Engineer: The target is riboflavin kinase from Mycobacteriales: MNLLGYAAGEIVRGEGRGAPMGFPTANIAAEDESRIPEDGVYFGWFTLADGDPPRGSLHPGTWLPTLVSVGENPTFDGRKRTVEAYVIDFDADLYGANAITELTHLVRKQEQFNSIDELIVAMNGDKASARELMSRYPARPQQS

The starting minibinder is: NEVEKALKELRKEYEKRFKELKKEYEKAKKKGDKKKAKRLRSIISQLLVNFWWRKERIEEKSQ

Co-folded model of the target and the binder:
């Protein structure tokens, strides 16, 4: 398996005040940060750890395509990196689950934006790139 | 409608946080604090991605 990065851990609440509208972010509290790559937006695969109960269409060992954003952790909770996953076409609450994500393609390097509108354009492009990758890889590539 | 109001409020919240962090970033750059500037750039990027994710979820529910 040709991975650019890997993270595994409990899904925790991300940075911010109060509960967000909709489902919480899938912020993975990775115990081993050595496999987290440089900042950026990645495409990859997301599953639940063995022993976790199913969450919507996710079961342990069922891998769904995901966008993953990697960056610095603004909180001082012992972790230096954030790994936030946006599981594509998925709408169940992942808070408290134990998850594994594999980062297979760099979609976009970290950029500095002058406005939120510029970010929206970039992220819409990132989602389109992820959709193209999903067409090319309709299932998680297996290791021989 | 309720979706449009939710999106407007979400954007207003994130615009405020973005502007505050960008000011801190520019101050760090002006002082030559490269480590802090790099960290702030990353924090800002993650904030904006989080905004987009929440926006997409709200819009998806309106479908």
């Amino acid at each position: 398996m040709n991975l650019l990065g890997y993270a595994a851990g409990e899904i925790v609440r991300g940075e911010g005040r109060g509960a967000p509208m909709g489902f919480p972010t899938a912020n993975i509290a990775a115990e081993d940060e050595s496999r987290i790559p440089e900042d950026g937006v990645y495409f990859g695969w997301f599953t639940l750890a063995d022993g976790d109960p199913p969450r919507g269409s996710l079961h342990p060992g069922t891998w769904l395509p995901t966008l993953v954003s990697v960056g610095e952790n603004p909180t001082f909770d012992g972790r230096k990196r954030t790994v936030e996953a946006y599981v594509i076409d998925f709408d169940a609450d992942l808070y408290g689950a134990n998850a594994i994500t594999e980062l297979t393609h760099l979609v976009r390097k970290q950029e500095q934006f002058n406005s939120i509108d510029e970010l929206i354009v970039a992220m819409n492009g990132d989602k389109a790139s992820a959709r193209e990758l999903m067409s090319r890889y309709p299932a998680r590539p297996q290791q021989s | 409608n309720e979706v449009e109001k939710a999106l407007k409020e979400l954007r207003k919240e994130y615009e405020k946080r973005f502007k505050e962090l960008k000011k801190e970033y520019e101050k760090a750059k002006k002082k030559g604090d490269k480590k802090k500037a790099k960290r702030l750039r990353s924090i800002i990027s993650q904030l904006l991605v989080n905004f987009w994710w929440r926006k997409e979820r709200i819009e998806e529910k309106s479908q």

Every structure and binding effect here is computed, with nothing measured.

Say whether mutating the binder with Glu13Ile, Ser45Asn and Arg54Lys raises predicted binding.

Analyst: It doesn't; binding is modelled as about flat. On helix 2, Asn45 hydrogen-bonds to the target's Glu111 backbone and Lys54 to its Glu15 and Gly16 backbones, where their predecessors made little contact. Position 13, on helix 1, stays free. The new bonds bring no net gain, so the start remains the working design.

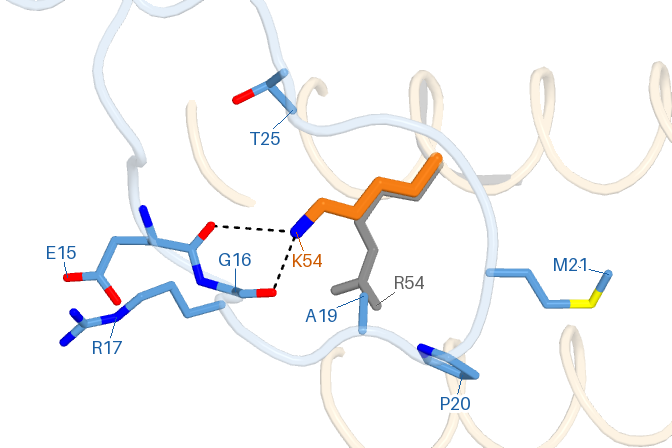
Arg54Lys near target Glu15, Gly16 and Thr25, with the old side chain gray, the new orange and target residues blue. Throughout, dashed lines are the polar contacts of just the one model drawn; the discussion ignores those that don't recur across predictions.

Engineer: Are Arg17Gln and Arg39Phe favourable?

Analyst: No, unfavourable in the prediction. Gln17 on helix 1 remains peripheral. Phe39 on helix 2 rests against target Pro74 and Arg79, but cannot replace arginine's salt bridge to target Glu72, a possible cost.

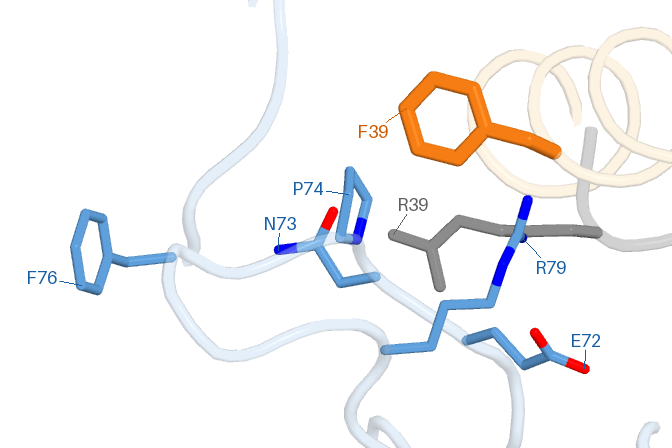
Arg39Phe beside target Glu72, Pro74 and Arg79.

Engineer: What is expected from Arg11Lys, Glu15Tyr and Lys61Gln?

Analyst: Decline. Helix 1 loses Arg11's salt bridge to target Asp117 and Glu15's packing on target Ile116, perhaps loosening that edge. Gln61, near the end of helix 2, only grazes the surface, as lysine did.

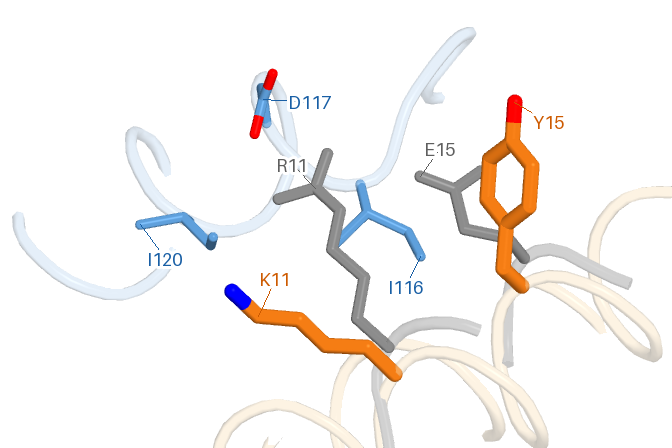
Arg11Lys and Glu15Tyr near target Ile116 and Asp117.

Engineer: Do Phe18His and Leu48Val improve binding?

Analyst: No, predicted binding is far worse, with no reliable bound arrangement. Phe18 on helix 1 covered target Asn114 and Ser115, while Leu48 on helix 2 met its Phe113, Ile116 and Leu119. A more polar ring and shorter side chain may undermine this largely hydrophobic patch.

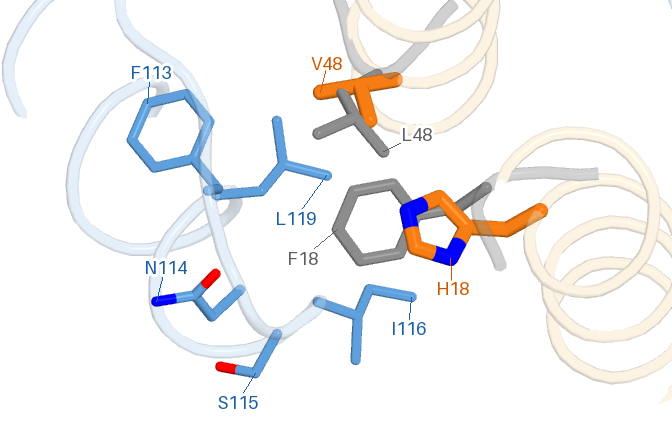
Leu48Val and Phe18His by target Phe113, Asn114, Ile116 and Leu119.

Engineer: Do Ser45Asn, Leu47His and Lys61Arg damage the interface?

Analyst: No, predicted binding benefits, and this becomes the working design. Previously idle position 47 on helix 2 now hydrogen-bonds to target Glu15. Arg61 reaches further than lysine, packing on target Phe23 and pairing with Asp91. Asn45 repeats its contacts from the neutral first round, so its partners may make the difference.

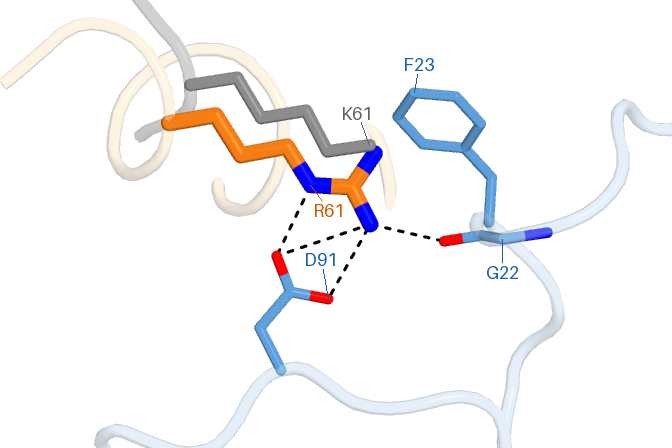
Lys61Arg beside target Phe23 and Asp91.

Engineer: Say whether Ala6Gln, Gln46Phe and Trp53Phe raise predicted binding.

Analyst: They do, and all join the working design. On helix 2, Phe46 trades hydrogen bonds to target Ser69 and Thr82 for packing on those residues and Glu84. Phe53 keeps touching target Tyr86 and Met123 while adding Leu67, Ser69 and Glu84. Flat phenyl rings may suit these strands, though neither is tested alone. Position 6 on helix 1 makes no lasting contact.

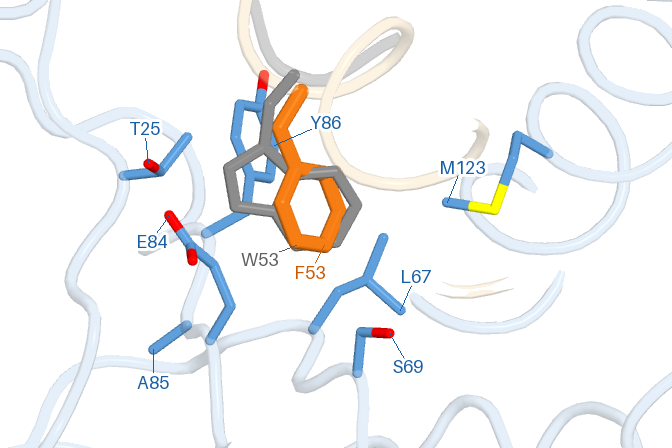
Trp53Phe among target Leu67, Ser69, Tyr86 and Met123.

Engineer: Are Phe18Tyr, Asn50Gly and Glu60Ala favourable?

Analyst: They are predicted to be neutral, and aren't kept. Tyr18 retains a ring and adds hydrogen bonds to the target's Phe113 and Asn114 backbones. That may offset losses on helix 2, where Asn50 bonded to target Glu84, and Glu60 to target Tyr86 and Lys127.

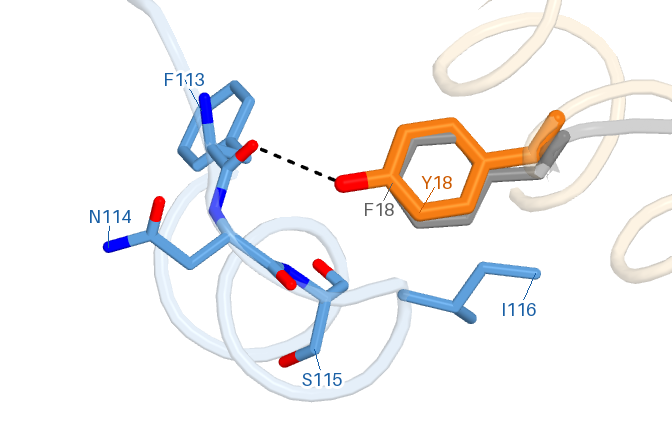
Phe18Tyr beside target Phe113, Asn114 and Ser115.

Engineer: What is the prediction for Phe18Leu, Asn45Asp and Arg54Thr?

Analyst: Decline, a large one. Leu18 gives up the ring's packing on target Asn114 and Ser115. Asp45 bonds to target Gln110 but loses the Glu111 backbone, perhaps because aspartate cannot donate a hydrogen bond. Thr54's new contact with target Met21 doesn't compensate.

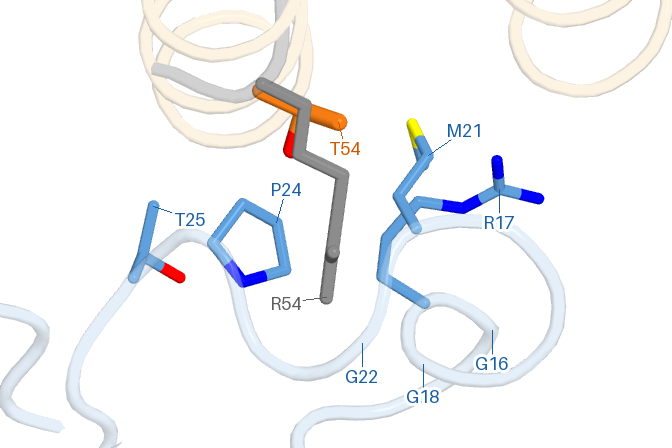
Arg54Thr near target Met21 and Thr25.

Engineer: Do Glu15Ser, Phe53Met and Arg54Asn improve binding?

Analyst: No, modelled binding worsens. Ser15 hardly reaches target Ile116, and flexible Met53 drops the ring's contacts with target Leu67, Ser69 and Met123. Position 54 is marginal before and after, so lost packing seems likelier to matter.

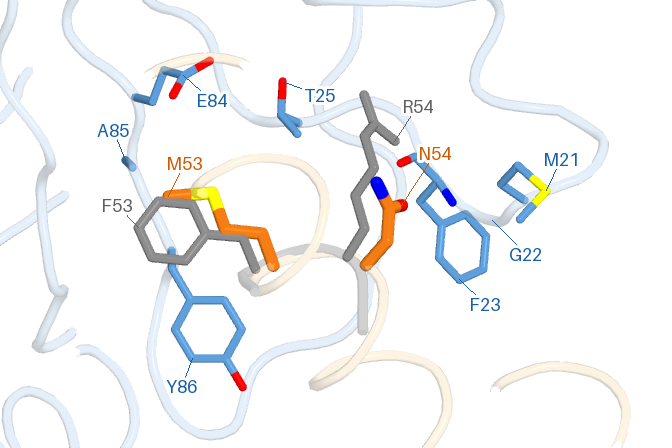
Phe53Met and Arg54Asn near target Thr25, Glu84 and Tyr86.

Engineer: Do Arg41Leu and Asn50Ser damage the interface?

Analyst: No, binding is expected to benefit, and both enter the working design. On helix 2, Leu41 packs against target Gln112, which arginine only brushed, while Ser50 preserves the hydrogen bond to target Glu84. The binder's Lys22 also gains bonds to target Phe113 and Asn114, suggesting a closer fit along that loop.

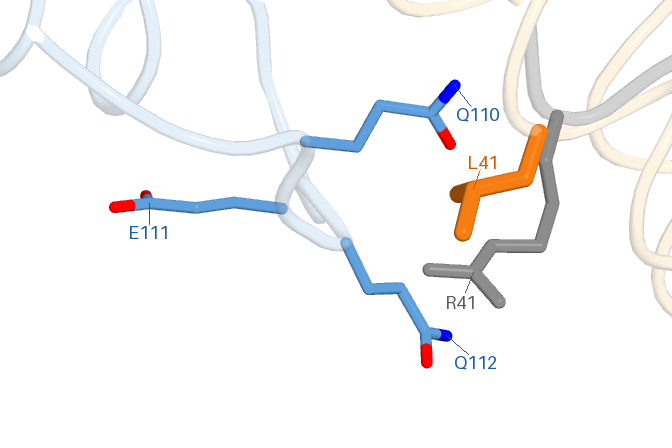
Arg41Leu beside target Gln110 and Gln112.

Engineer: Say whether Leu48Tyr, Glu56Leu and Arg57Val raise predicted binding.

Analyst: They don't; they lower it sharply. Tyr48 leaves leucine's hydrophobic site, perhaps being too bulky. Further along helix 2, Leu56 and Val57 still touch target Tyr86 but forfeit, respectively, a salt bridge to its Lys127 and hydrogen bonds to its Val87 and Phe90 backbones.

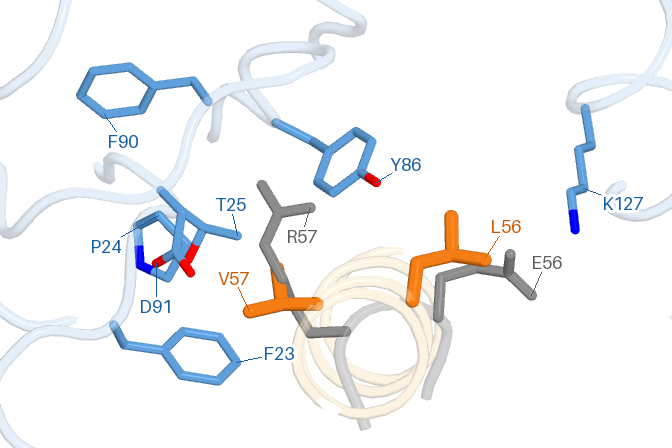
Arg57Val and Glu56Leu near target Tyr86, Phe90 and Lys127.

Engineer: Are Arg11Lys, Phe46Ala and Trp52Ile favourable?

Analyst: No, strongly unfavourable in the model. Lys11 keeps the salt bridge this time, but Ala46 loses most of the ring's packing. Trp52 spanned the target's strands and helix from mid-helix 2. Smaller isoleucine retains target Leu119, Ile120 and Met123, but loses Leu67, Tyr86, Lys127 and the hydrogen bond to Asn124.

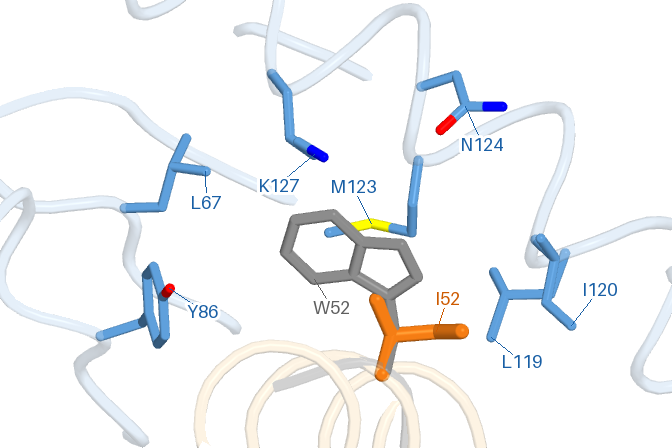
Trp52Ile among target Leu67, Tyr86, Met123 and Asn124.

Engineer: What binding change is expected from Glu13Asp, Phe46Ser and Arg54Asn?

Analyst: None, so the working design stands. Asp13 lets go of target Arg17, Ser46 merely skims the strands, and Asn54 loses the salt bridge arginine now makes to target Glu84. Small gains elsewhere don't clearly explain this tolerance, but Phe46 appears replaceable.

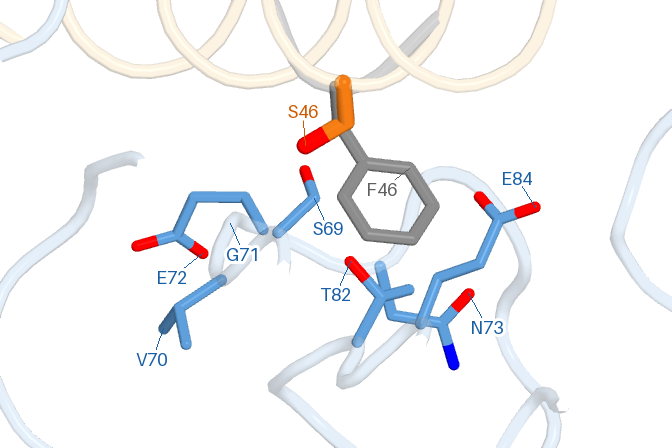
Phe46Ser near target Ser69, Thr82 and Glu84.

Engineer: Do Phe46Asn, Ser50Pro and Arg61Met improve binding?

Analyst: No, predicted binding falls steeply. Asn46 exchanges broad packing for a hydrogen bond to target Thr82, and Met61 abandons target Phe23 and Asp91. Pro50 loses serine's bond to target Glu84 and, lacking a backbone amide hydrogen, may distort helix 2.

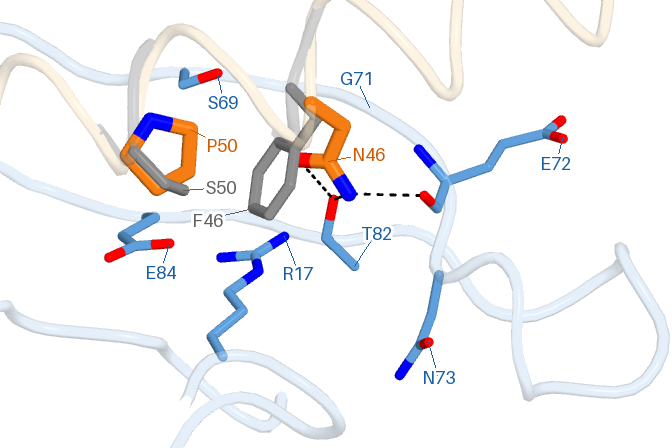
Phe46Asn and Ser50Pro near target Arg17, Thr82 and Glu84.

Engineer: Do Leu48Met and Arg54Phe damage the interface?

Analyst: Yes, modelled binding suffers. Met48 holds target Ile116 and Leu119 but misses Phe113. Phe54 swaps the salt bridge for packing on target Met21, Pro24 and Thr25. An earlier round tolerated losing that bridge, which casts some suspicion on Met48.

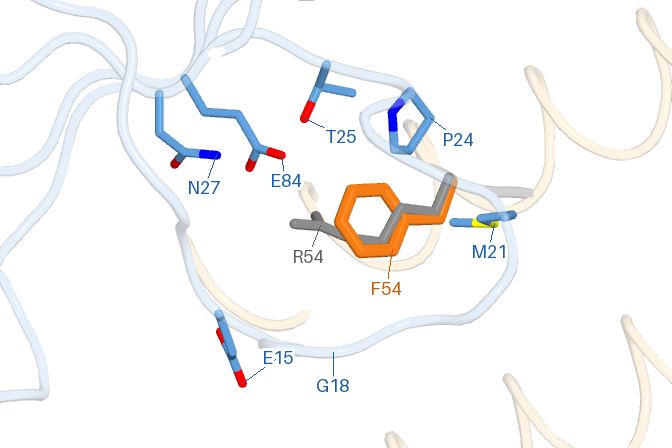
Arg54Phe near target Met21, Pro24, Thr25 and Glu84.

Engineer: Say whether Arg17Tyr, Tyr25Phe and Val49Leu raise predicted binding.

Analyst: They don't; it drops greatly. On helix 1, Tyr17 newly engages the target's Arg17, and Phe25 still rests on target Gln112. On helix 2, Leu49 adds target Val41 and Leu119 to valine's Ser69 and Met123. These gains don't explain the drop, though extra bulk might displace neighbours, since the binder's Lys22, Ile43 and Phe46 lose contacts.

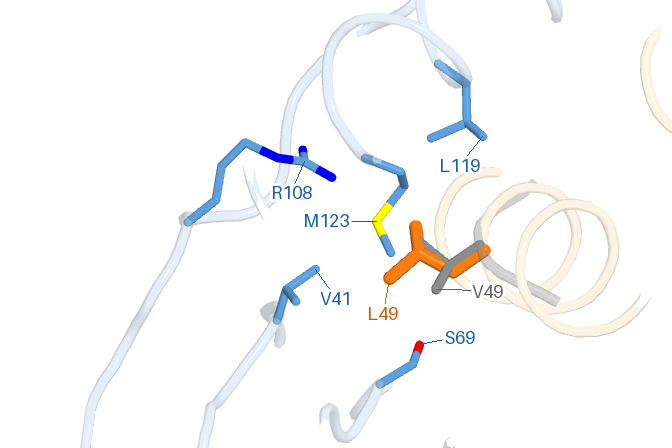
Val49Leu among target Val41, Ser69, Leu119 and Met123.

Engineer: Are Glu13Phe, Glu26Asp and Arg39Tyr favourable?

Analyst: Neutral, by prediction, and not kept. Phe13 trades its hold on target Arg17 for packing along the surrounding loop. Tyr39 packs on target Glu72 and Arg79, where arginine had retained little contact. Position 26 on helix 1 stays marginal. The binder's Lys22 loses its hydrogen bonds, possibly cancelling any gain.

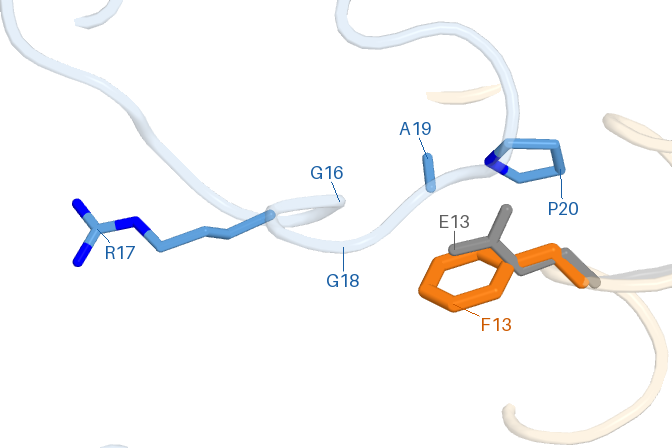
Glu13Phe along target Gly16 to Pro20.

Engineer: What is the prediction for Phe46Trp, Phe53Thr and Glu60Tyr?

Analyst: Decline, and a steep one. Larger Trp46 shifts from target Ser69 toward Pro74. Thr53 touches only target Thr25, vacating the ring's broad site, and Tyr60 leaves target Tyr86 and Lys127 for Asp89 and Asp91. Any of these could contribute.

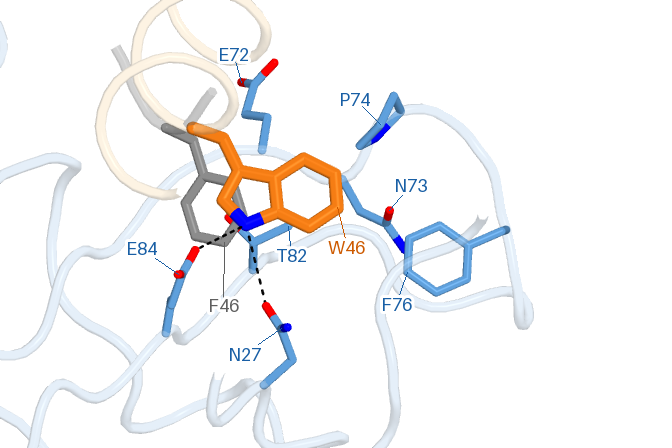
Phe46Trp near target Pro74, Thr82 and Glu84.

Engineer: Do Leu48Ala, Phe51Met and Glu60Gln improve binding?

Analyst: No, computed binding is much worse. Ala48 reaches only target Leu119, while nearby Met51 preserves packing on target Ile116 and Ile120. Gln60 loses the salt bridge to target Lys127, but so did alanine in a neutral round, making position 48 the likelier cause.

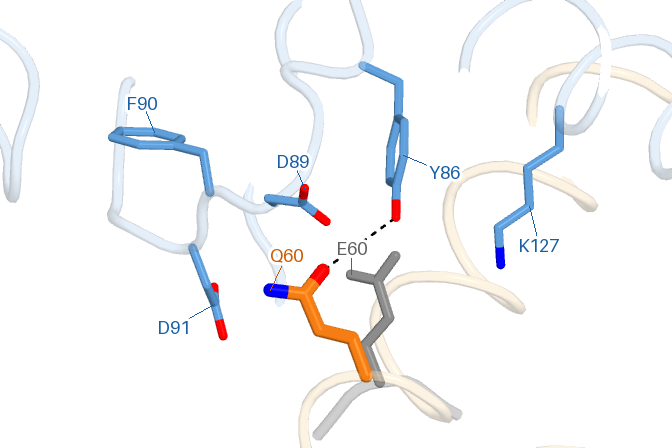
Glu60Gln near target Tyr86 and Lys127.

Engineer: Which design is best overall?

Analyst: The working design from round ten, predicted to bind far better than the start, with a confidently modelled interface. It carries Ala6Gln, Arg41Leu, Ser45Asn, Gln46Phe, Leu47His, Asn50Ser, Trp53Phe and Lys61Arg.

Its sequence is: NEVEKQLKELRKEYEKRFKELKKEYEKAKKKGDKKKAKRLLSIINFHLVSFWFRKERIEERSQ

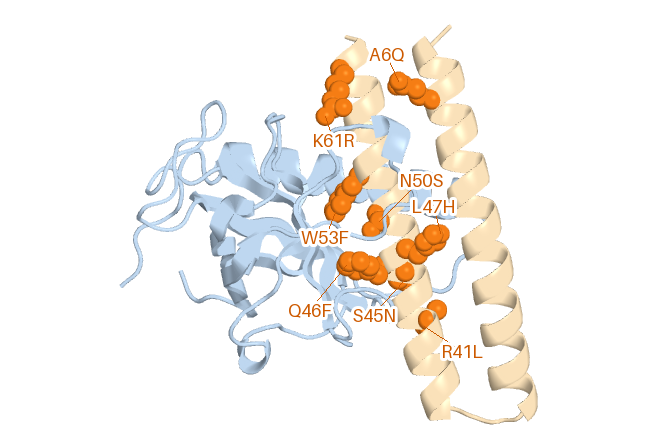
The final complex, with the target pale blue, the binder pale orange and changed side chains as orange spheres.

Engineer: What does this target want from a binder?

Analyst: The predictions favor a well-fitted hydrophobic face on helix 2, though mutations always came in groups, so individual roles are inferred. Leu48 fits target Phe113, Ile116 and Leu119, and every replacement accompanied a decline. Trp52 spans helix and strands, Phe53 covers the strands, and compact Val49 sits between them. Position 46 accommodates phenylalanine but can tolerate serine. On helix 1, position 18 appears to need a phenylalanine-like ring against target Asn114 and Ser115.

Around that core, they favor Leu41 against target Gln112, hydrogen-bond donors at binder positions 45 and 50, and complementary charges: binder Arg11, Glu56 and Arg61 opposite target Asp117, Lys127 and Asp91. Binder Arg57 adds bonds to the target backbone, while positions 13 and 54 look more forgiving.

They disfavor resizing Leu48, shrinking the rings at 52 and 53, enlarging Val49 and placing proline within helix 2. Extra contacts alone do not ensure better predicted binding.